# Substitutions in a minibinder against a DUF3168 domain-containing protein

The target is a DUF3168 domain-containing protein from a Sphingomonadales bacterium.

Target sequence: MMDLQAAFRARLVANTTINSLTGGRVAWGGRPQGTALPAIVLTKAAPGQDWTHGGTDGLIRPWVQFDIWSATYPSGAAIAVAVQSEMQRLTDVTAGGWVFKAPGELVGDQWPGPEDLPGGGTAYRVIQDYRFWAQPA

Starting binder sequence: SEEGPMTALEPLLEAVLEFIRERGSLTLRAIRGILRIVRENLDPRNPAERRLAREFLEVVAANYPALREDAEAEFRRLVELVRRASQ

The predicted pose of the binder on its target:
Amino acid sequence: MMDLQAAFRARLVANTTINSLTGGRVAWGGRPQGTALPAIVLTKAAPGQDWTHGGTDGLIRPWVQFDIWSATYPSGAAIAVAVQSEMQRLTDVTAGGWVFKAPGELVGDQWPGPEDLPGGGTAYRVIQDYRFWAQPA
Amino acid sequence: SEEGPMTALEPLLEAVLEFIRERGSLTLRAIRGILRIVRENLDPRNPAERRLAREFLEVVAANYPALREDAEAEFRRLVELVRRASQ
């Protein structure tokens, strides 16, 4: 059984549309190494989330931010739609020894548009926050 | 000519329309973002892009009252862009 972060990433890259659109560049923490776009950066959206302990049934309710980076706005938007489709599936998803309870809830989104990169060039950003229930399989 | 990643306006709009049909709605902020994408990326000589953009704009005008005027403005702009491209 993976930890929850690894299992959640595994769920996302198992979606063939997300995997194809991002080239598998889905990672927890900071922006992926290098400059390859598009990519998804996953972070805990609120401090103090404890994903190592659940209640008596192991059930927890993560709040995850998706930071979707892309070289063009249509590419980022396509990824955002694919992520929402995956997160709002109507059936539970099992990955990495975790059950992700359907559906995930979109609790925030931001479409800030282009940003200048430190090394030059422009990237586009779509930011989505999801809450969902998860428990060990 | 190829302008960037293979993800073009056509597959985005297909995905958006399919999502709306199956799940009912995207947020107003997402729809506003996609309206901007249509404005900035539409090739008026591409029949598939024109058809999908028209369909998307009609869905927005019918189902998102807060953005109806924006969708109608983009529709009028699409008609003019297509007219000029046919010269």

All structures here are computer models, and every effect on binding is predicted from them rather than measured.

## Candidate 1: p.Gly33His

Problem: Gly33, in the binder's second helix, only grazes the target's Tyr73 and Trp111. What does histidine do here?

Solution: Predicted affinity is essentially unchanged, so the starting binder remains the working design. His33 hydrogen-bonds to Tyr73 and packs against Trp111, but binder Ile34 loses its contact with Trp111, which may offset the gain.

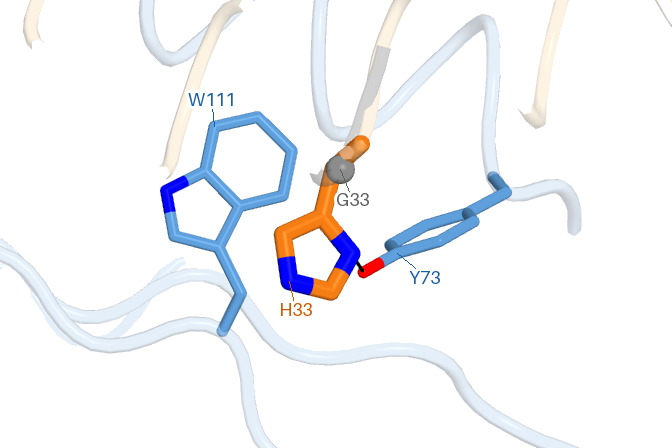
Close-up of p.Gly33His with target Tyr73 and Trp111, showing the old residue in gray, the new side chain in orange and target residues in blue. Throughout, dashed lines are the polar contacts of just the one model drawn; the discussion ignores those that don't recur across predictions.

## Candidate 2: p.Leu26Phe

Problem: Leu26, in the loop between the binder's first two helices, brushes target Gln84. How does phenylalanine compare?

Solution: It is expected to reduce affinity sharply and is dropped. No reliable bound arrangement emerges. The rigid ring may not fit this loop, though no contacts confirm that.

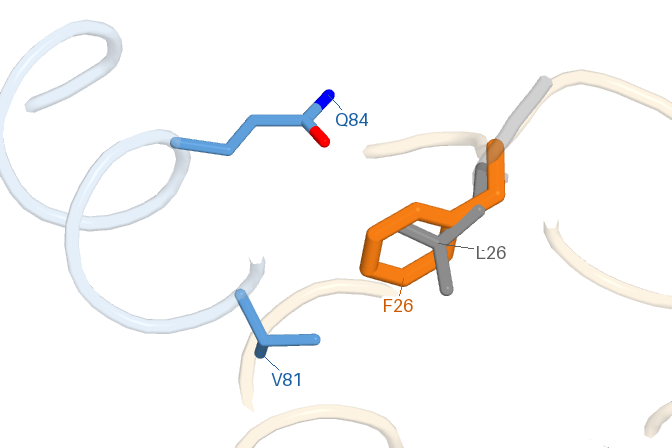
Close-up of p.Leu26Phe with target Val81 and Gln84.

## Candidate 3: p.Ala8Asp + p.Ala15Leu + p.Gly33His

Problem: In the binder's first helix, Ala8 has no stable target contact and Ala15 scarcely reaches target Val81. Gly33 grazes target Tyr73 and Trp111. What follows from replacing all three?

Solution: Predicted affinity increases greatly, and this becomes the working design. Asp8 hydrogen-bonds to target Thr72 and packs against Pro74. Leu15 covers target Thr17, Ala78 and Val81, while His33 again engages Tyr73 and Trp111. Binder Phe19 loses Val81, and Ile34 loses Trp111. Since His33 alone made little difference, the gain probably needs the new polar contact, the added hydrophobic burial or both, but their shares cannot be separated.

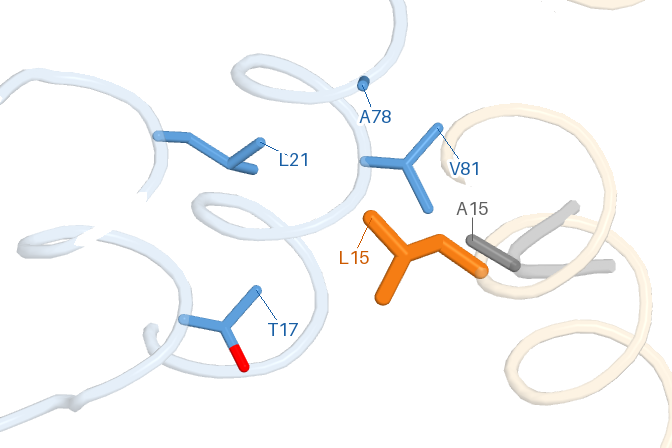
Close-up of p.Ala15Leu with target Thr17, Leu21, Ala78 and Val81.

## Candidate 4: p.Asp8Tyr + p.Arg23His + p.Asn41Ile

Problem: Binder Asp8 bonds to target Thr72 and, like Asn41 in the second helix, touches target Pro74. Arg23, in the first helix, hydrogen-bonds to the target backbone at Ser85 and Gln88. How do these replacements fare?

Solution: Together they are predicted to weaken binding greatly and are discarded. Ile41 still meets Pro74, but Tyr8 and His23 hardly reach the target, and binder Leu15 slips off Val81. The lost hydrogen bonds are a likely cause, though no single substitution can be blamed.

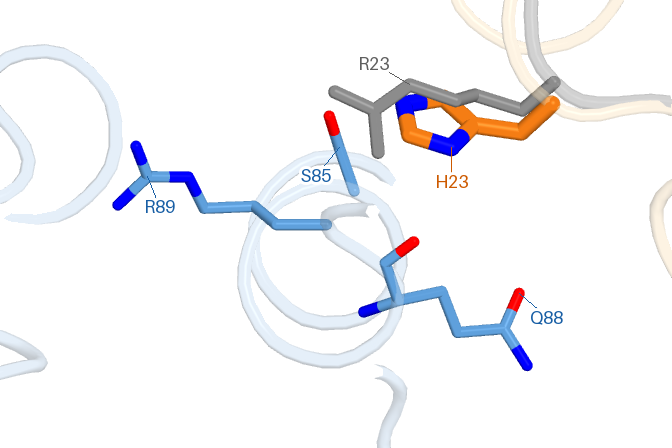
Close-up of p.Arg23His with target Ser85, Gln88 and Arg89.

## Candidate 5: p.Arg23Asn + p.Thr27Tyr + p.His33Phe

Problem: Binder Arg23 hydrogen-bonds to the target's Ser85 and Gln88 backbone, loop residue Thr27 to target Asp109, and His33 to target Tyr73. What happens when all three change?

Solution: Predicted affinity decreases steeply, and the working design stands. The complex cannot be modelled with confidence. Asparagine's shorter reach, tyrosine's bulk and phenylalanine's lack of polar atoms could each disrupt a hydrogen bond.

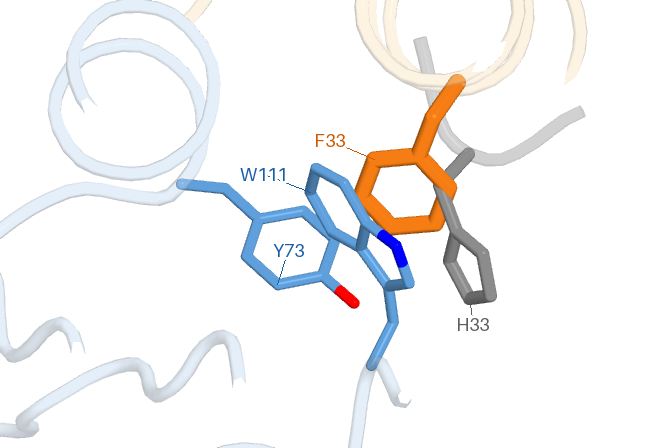
Close-up of p.His33Phe with target Tyr73 and Trp111.

## Candidate 6: p.Arg29Lys

Problem: Arg29, in the binder's second helix, hydrogen-bonds to the backbone of target Asp109 and lies against Trp111. What is the effect of lysine?

Solution: Affinity is expected to stay about the same, and Arg29 is retained. Lys29 reproduces both interactions, probably because it too offers a long carbon chain with a positive, hydrogen-donating tip.

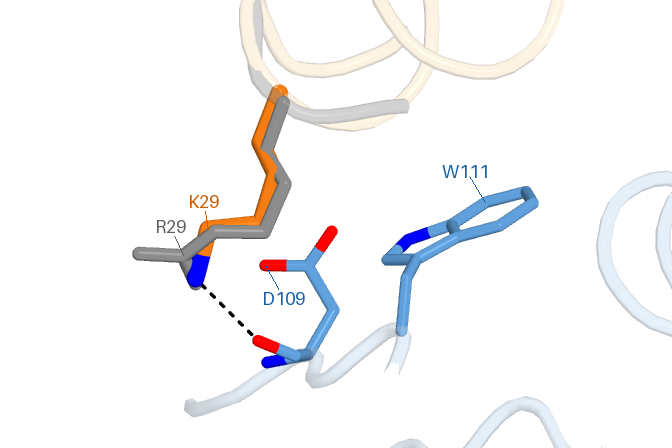
Close-up of p.Arg29Lys with target Asp109 and Trp111.

## Candidate 7: p.Leu12Gln

Problem: Leu12, in the binder's first helix, nestles against target Pro74, Ala77 and Ala78. How does glutamine perform there?

Solution: A large decrease in affinity is predicted, so leucine stays. The binder finds no convincing placement, plausibly because this nonpolar patch offers a buried amide few hydrogen-bond partners.

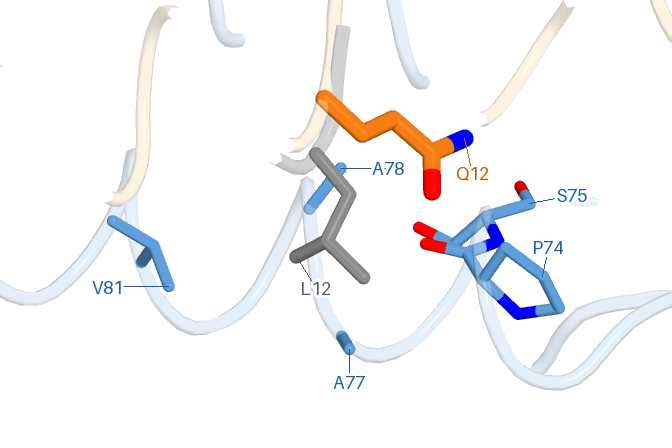
Close-up of p.Leu12Gln laid onto the earlier design's pose, with target Pro74, Ser75, Ala77, Ala78 and Val81.

## Candidate 8: p.Phe19Thr + p.Arg29Tyr + p.His33Phe

Problem: Phe19, in the binder's first helix, rests on target Gln84 and Ser85. Arg29 and His33 both touch target Trp111 and bond to Asp109 and Tyr73, respectively. What does this combination do?

Solution: It is expected to reduce affinity substantially and is not adopted. The bound geometry is uncertain. Threonine offers less packing surface, and the new rings may fail to replace the hydrogen bonds, but the effects are not separable.

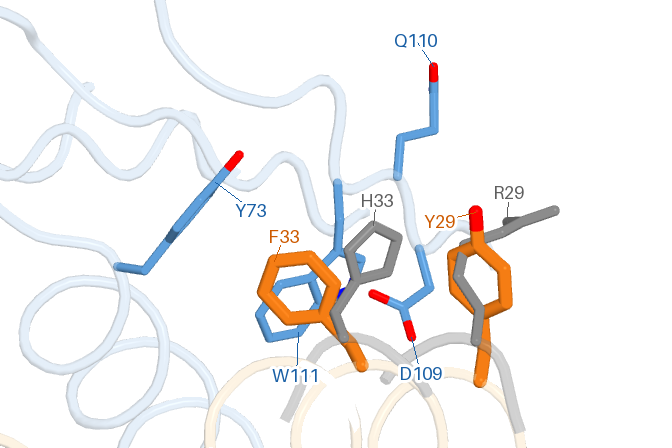
Close-up of p.Arg29Tyr + p.His33Phe with target Tyr73, Asp109, Gln110 and Trp111.

## Candidate 9: p.Leu26Phe + p.His33Tyr + p.Ile37Met

Problem: In the working design, Leu26 contacts target Val81, and His33 engages target Tyr73 and Trp111. Ile37, in the second helix, sits against target Tyr73 and Pro74. How does predicted binding respond?

Solution: Predicted affinity decreases markedly, and none of the substitutions is kept. No dependable complex emerges. Phe26 was already very unfavorable alone and may suffice to explain this, so little is learned about Tyr33 or Met37.

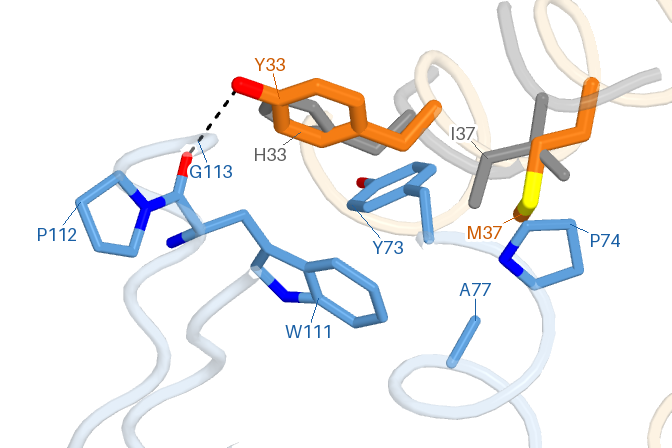
Close-up of p.Ile37Met + p.His33Tyr with target Tyr73, Pro74, Ala77, Trp111, Pro112 and Gly113.

## Candidate 10: p.Arg23Trp

Problem: Binder Arg23 hydrogen-bonds to the target backbone at Ser85 and Gln88. What does a large aromatic side chain do instead?

Solution: Tryptophan is predicted to weaken binding, so arginine stays. Trp23 packs against target Gln88, Arg89 and Leu90, and binder Phe19 regains Val81. This packing apparently cannot repay the loss of arginine's hydrogen bonds.

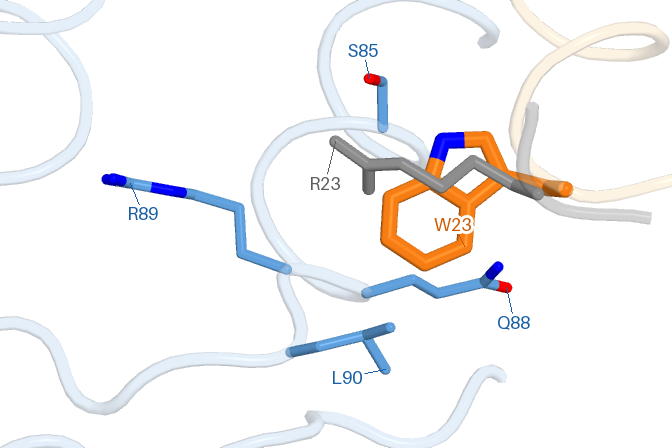
Close-up of p.Arg23Trp with target Ser85, Gln88, Arg89 and Leu90.

## Candidate 11: p.Val16Phe

Problem: Val16, in the binder's first helix, makes only glancing contact with target Val81. What does phenylalanine change?

Solution: Predicted affinity holds roughly steady, and Val16 remains. Phe16 also just skims Val81, suggesting that the extra bulk adds little to the interface.

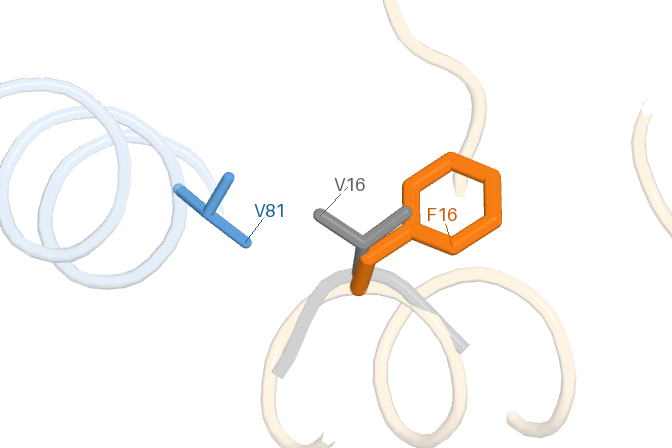
Close-up of p.Val16Phe with target Val81.

## Candidate 12: p.Ile37Val

Problem: Binder Ile37 packs against target Tyr73 and Pro74. What is the effect of valine, one carbon smaller?

Solution: The substitution is expected to reduce affinity greatly and is set aside. Val37 touches the same residues, but binder His33 loses its hydrogen bond to Tyr73. Isoleucine's extra carbon may both fill space and help keep that pair aligned.

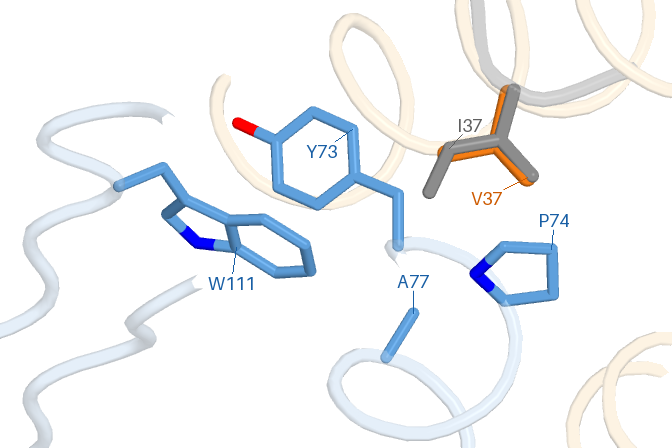
Close-up of p.Ile37Val with target Tyr73, Pro74, Ala77 and Trp111.

## Candidate 13: p.Leu12Gln + p.Leu15Phe + p.Arg23Pro

Problem: Along the binder's first helix, Leu12 covers target Pro74, Ala77 and Ala78; Leu15 covers Thr17, Ala78 and Val81; and Arg23 bonds to the Ser85 and Gln88 backbone. How does this set fare?

Solution: It is predicted to weaken binding severely, leaving the working design in place. The modelled placement is unreliable. Gln12 alone could account for this, and proline both removes arginine's donors and tends to disrupt helices. Phe15 cannot be judged separately.

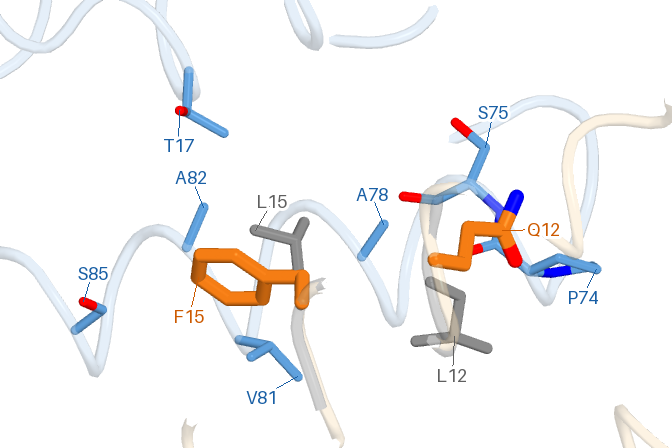
Close-up of p.Leu12Gln + p.Leu15Phe laid onto the earlier design's pose, with target Thr17, Pro74, Ser75, Ala78, Val81, Ala82 and Ser85.

## Candidate 14: p.Pro11Ile

Problem: Pro11, in the binder's first helix, has no persistent contact with the target. What does isoleucine do here?

Solution: It is expected to enhance affinity and joins the working design. Ile11 lightly touches target Leu21 and Ala78, and binder Phe19 regains Val81. Such slight contact hardly explains the gain, so replacing proline may also steady the helix.

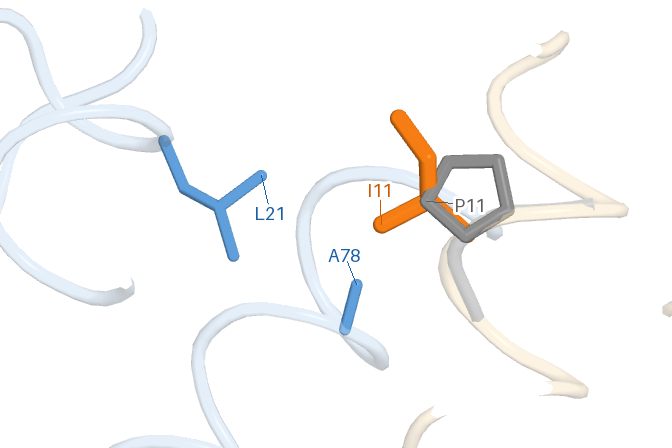
Close-up of p.Pro11Ile with target Leu21 and Ala78.

## Candidate 15: p.Ile11Met + p.Phe19Tyr + p.Leu26Lys

Problem: Binder Ile11 skims target Leu21 and Ala78, Phe19 packs against target Val81, Gln84 and Ser85, and Leu26 now only brushes Val81 and Gln84. What is the net effect of changing them?

Solution: Predicted affinity decreases, and the candidate is dropped. Met11 packs against Leu21, Tyr19 adds hydrogen bonds to Gln84 and Gln88, and Lys26 makes no lasting contact. Elsewhere, binder Thr27 trades its bond to Asp109 for a backbone hydrogen bond with Gln84, Arg29 shifts from Trp111 to target Leu106, and His33 loses its bond to Tyr73. These losses seem to outweigh the gains, though which substitution causes them is unclear.

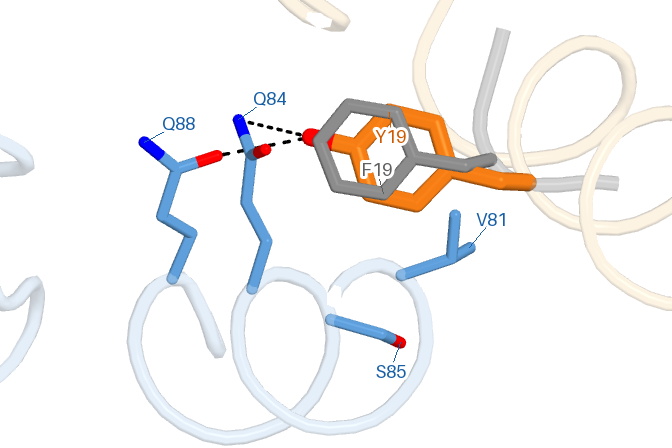
Close-up of p.Phe19Tyr with target Val81, Gln84, Ser85 and Gln88.

## Candidate 16: p.Leu12Ile

Problem: Binder Leu12 fits against target Pro74, Ala77 and Ala78. How does its isomer compare?

Solution: Isoleucine is predicted to weaken binding considerably, so Leu12 is kept. Ile12 misses Ala77. Although binder Val16 gains contact with Val81, Phe19 loses it, Asp8 loses its bond to Thr72, and Asn41 leaves Pro74. Branching nearer the backbone probably alters how the binder sits, suggesting that shape matters here as well as hydrophobicity.

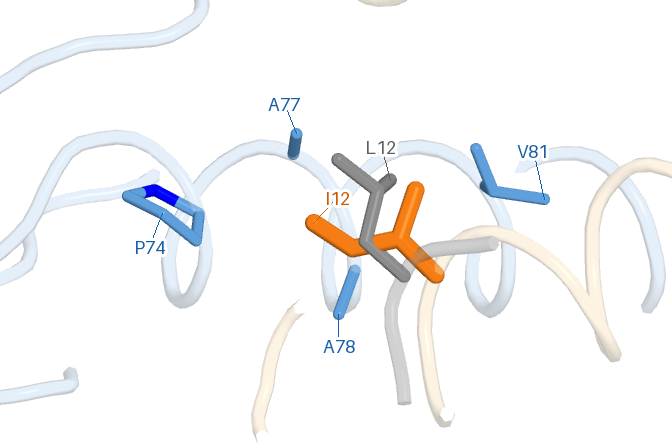
Close-up of p.Leu12Ile with target Pro74, Ala77, Ala78 and Val81.

## The resulting design

Candidate 14 is the best overall, carrying p.Ala8Asp + p.Pro11Ile + p.Ala15Leu + p.Gly33His. Its interface is confidently modelled, and its predicted affinity is far above that of the starting binder.

Final binder sequence: SEEGPMTDLEILLELVLEFIRERGSLTLRAIRHILRIVRENLDPRNPAERRLAREFLEVVAANYPALREDAEAEFRRLVELVRRASQ

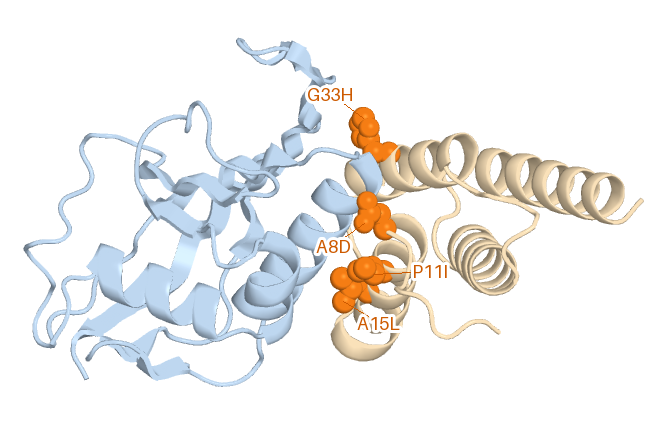
The whole final complex, with the target in pale blue, the binder in pale orange and side chains that differ from the start as orange spheres.

## What the predictions favor

The predictions favor well-fitted hydrophobic side chains along the target helix running from Tyr73 to Gln88. The binder supplies Leu12 over Pro74, Ala77 and Ala78, Leu15 and Phe19 around Val81, and Ile37 against Tyr73 and Pro74. Isoleucine is preferred to proline at binder position 11.

Around this core, they favor hydrogen-bonding groups: binder Asp8 for target Thr72, Arg23 for the Ser85 backbone, Thr27 for Asp109 and His33 for Tyr73. Of these, only Arg23 has support from a single substitution. Arginine or lysine at binder position 29 lies against target Trp111, alongside Ala30 and His33.

They disfavor glutamine or isoleucine at binder position 12, valine at 37, phenylalanine at 26 and tryptophan at 23, while phenylalanine at 16 adds little. New contacts appear most useful when the existing hydrogen bonds survive.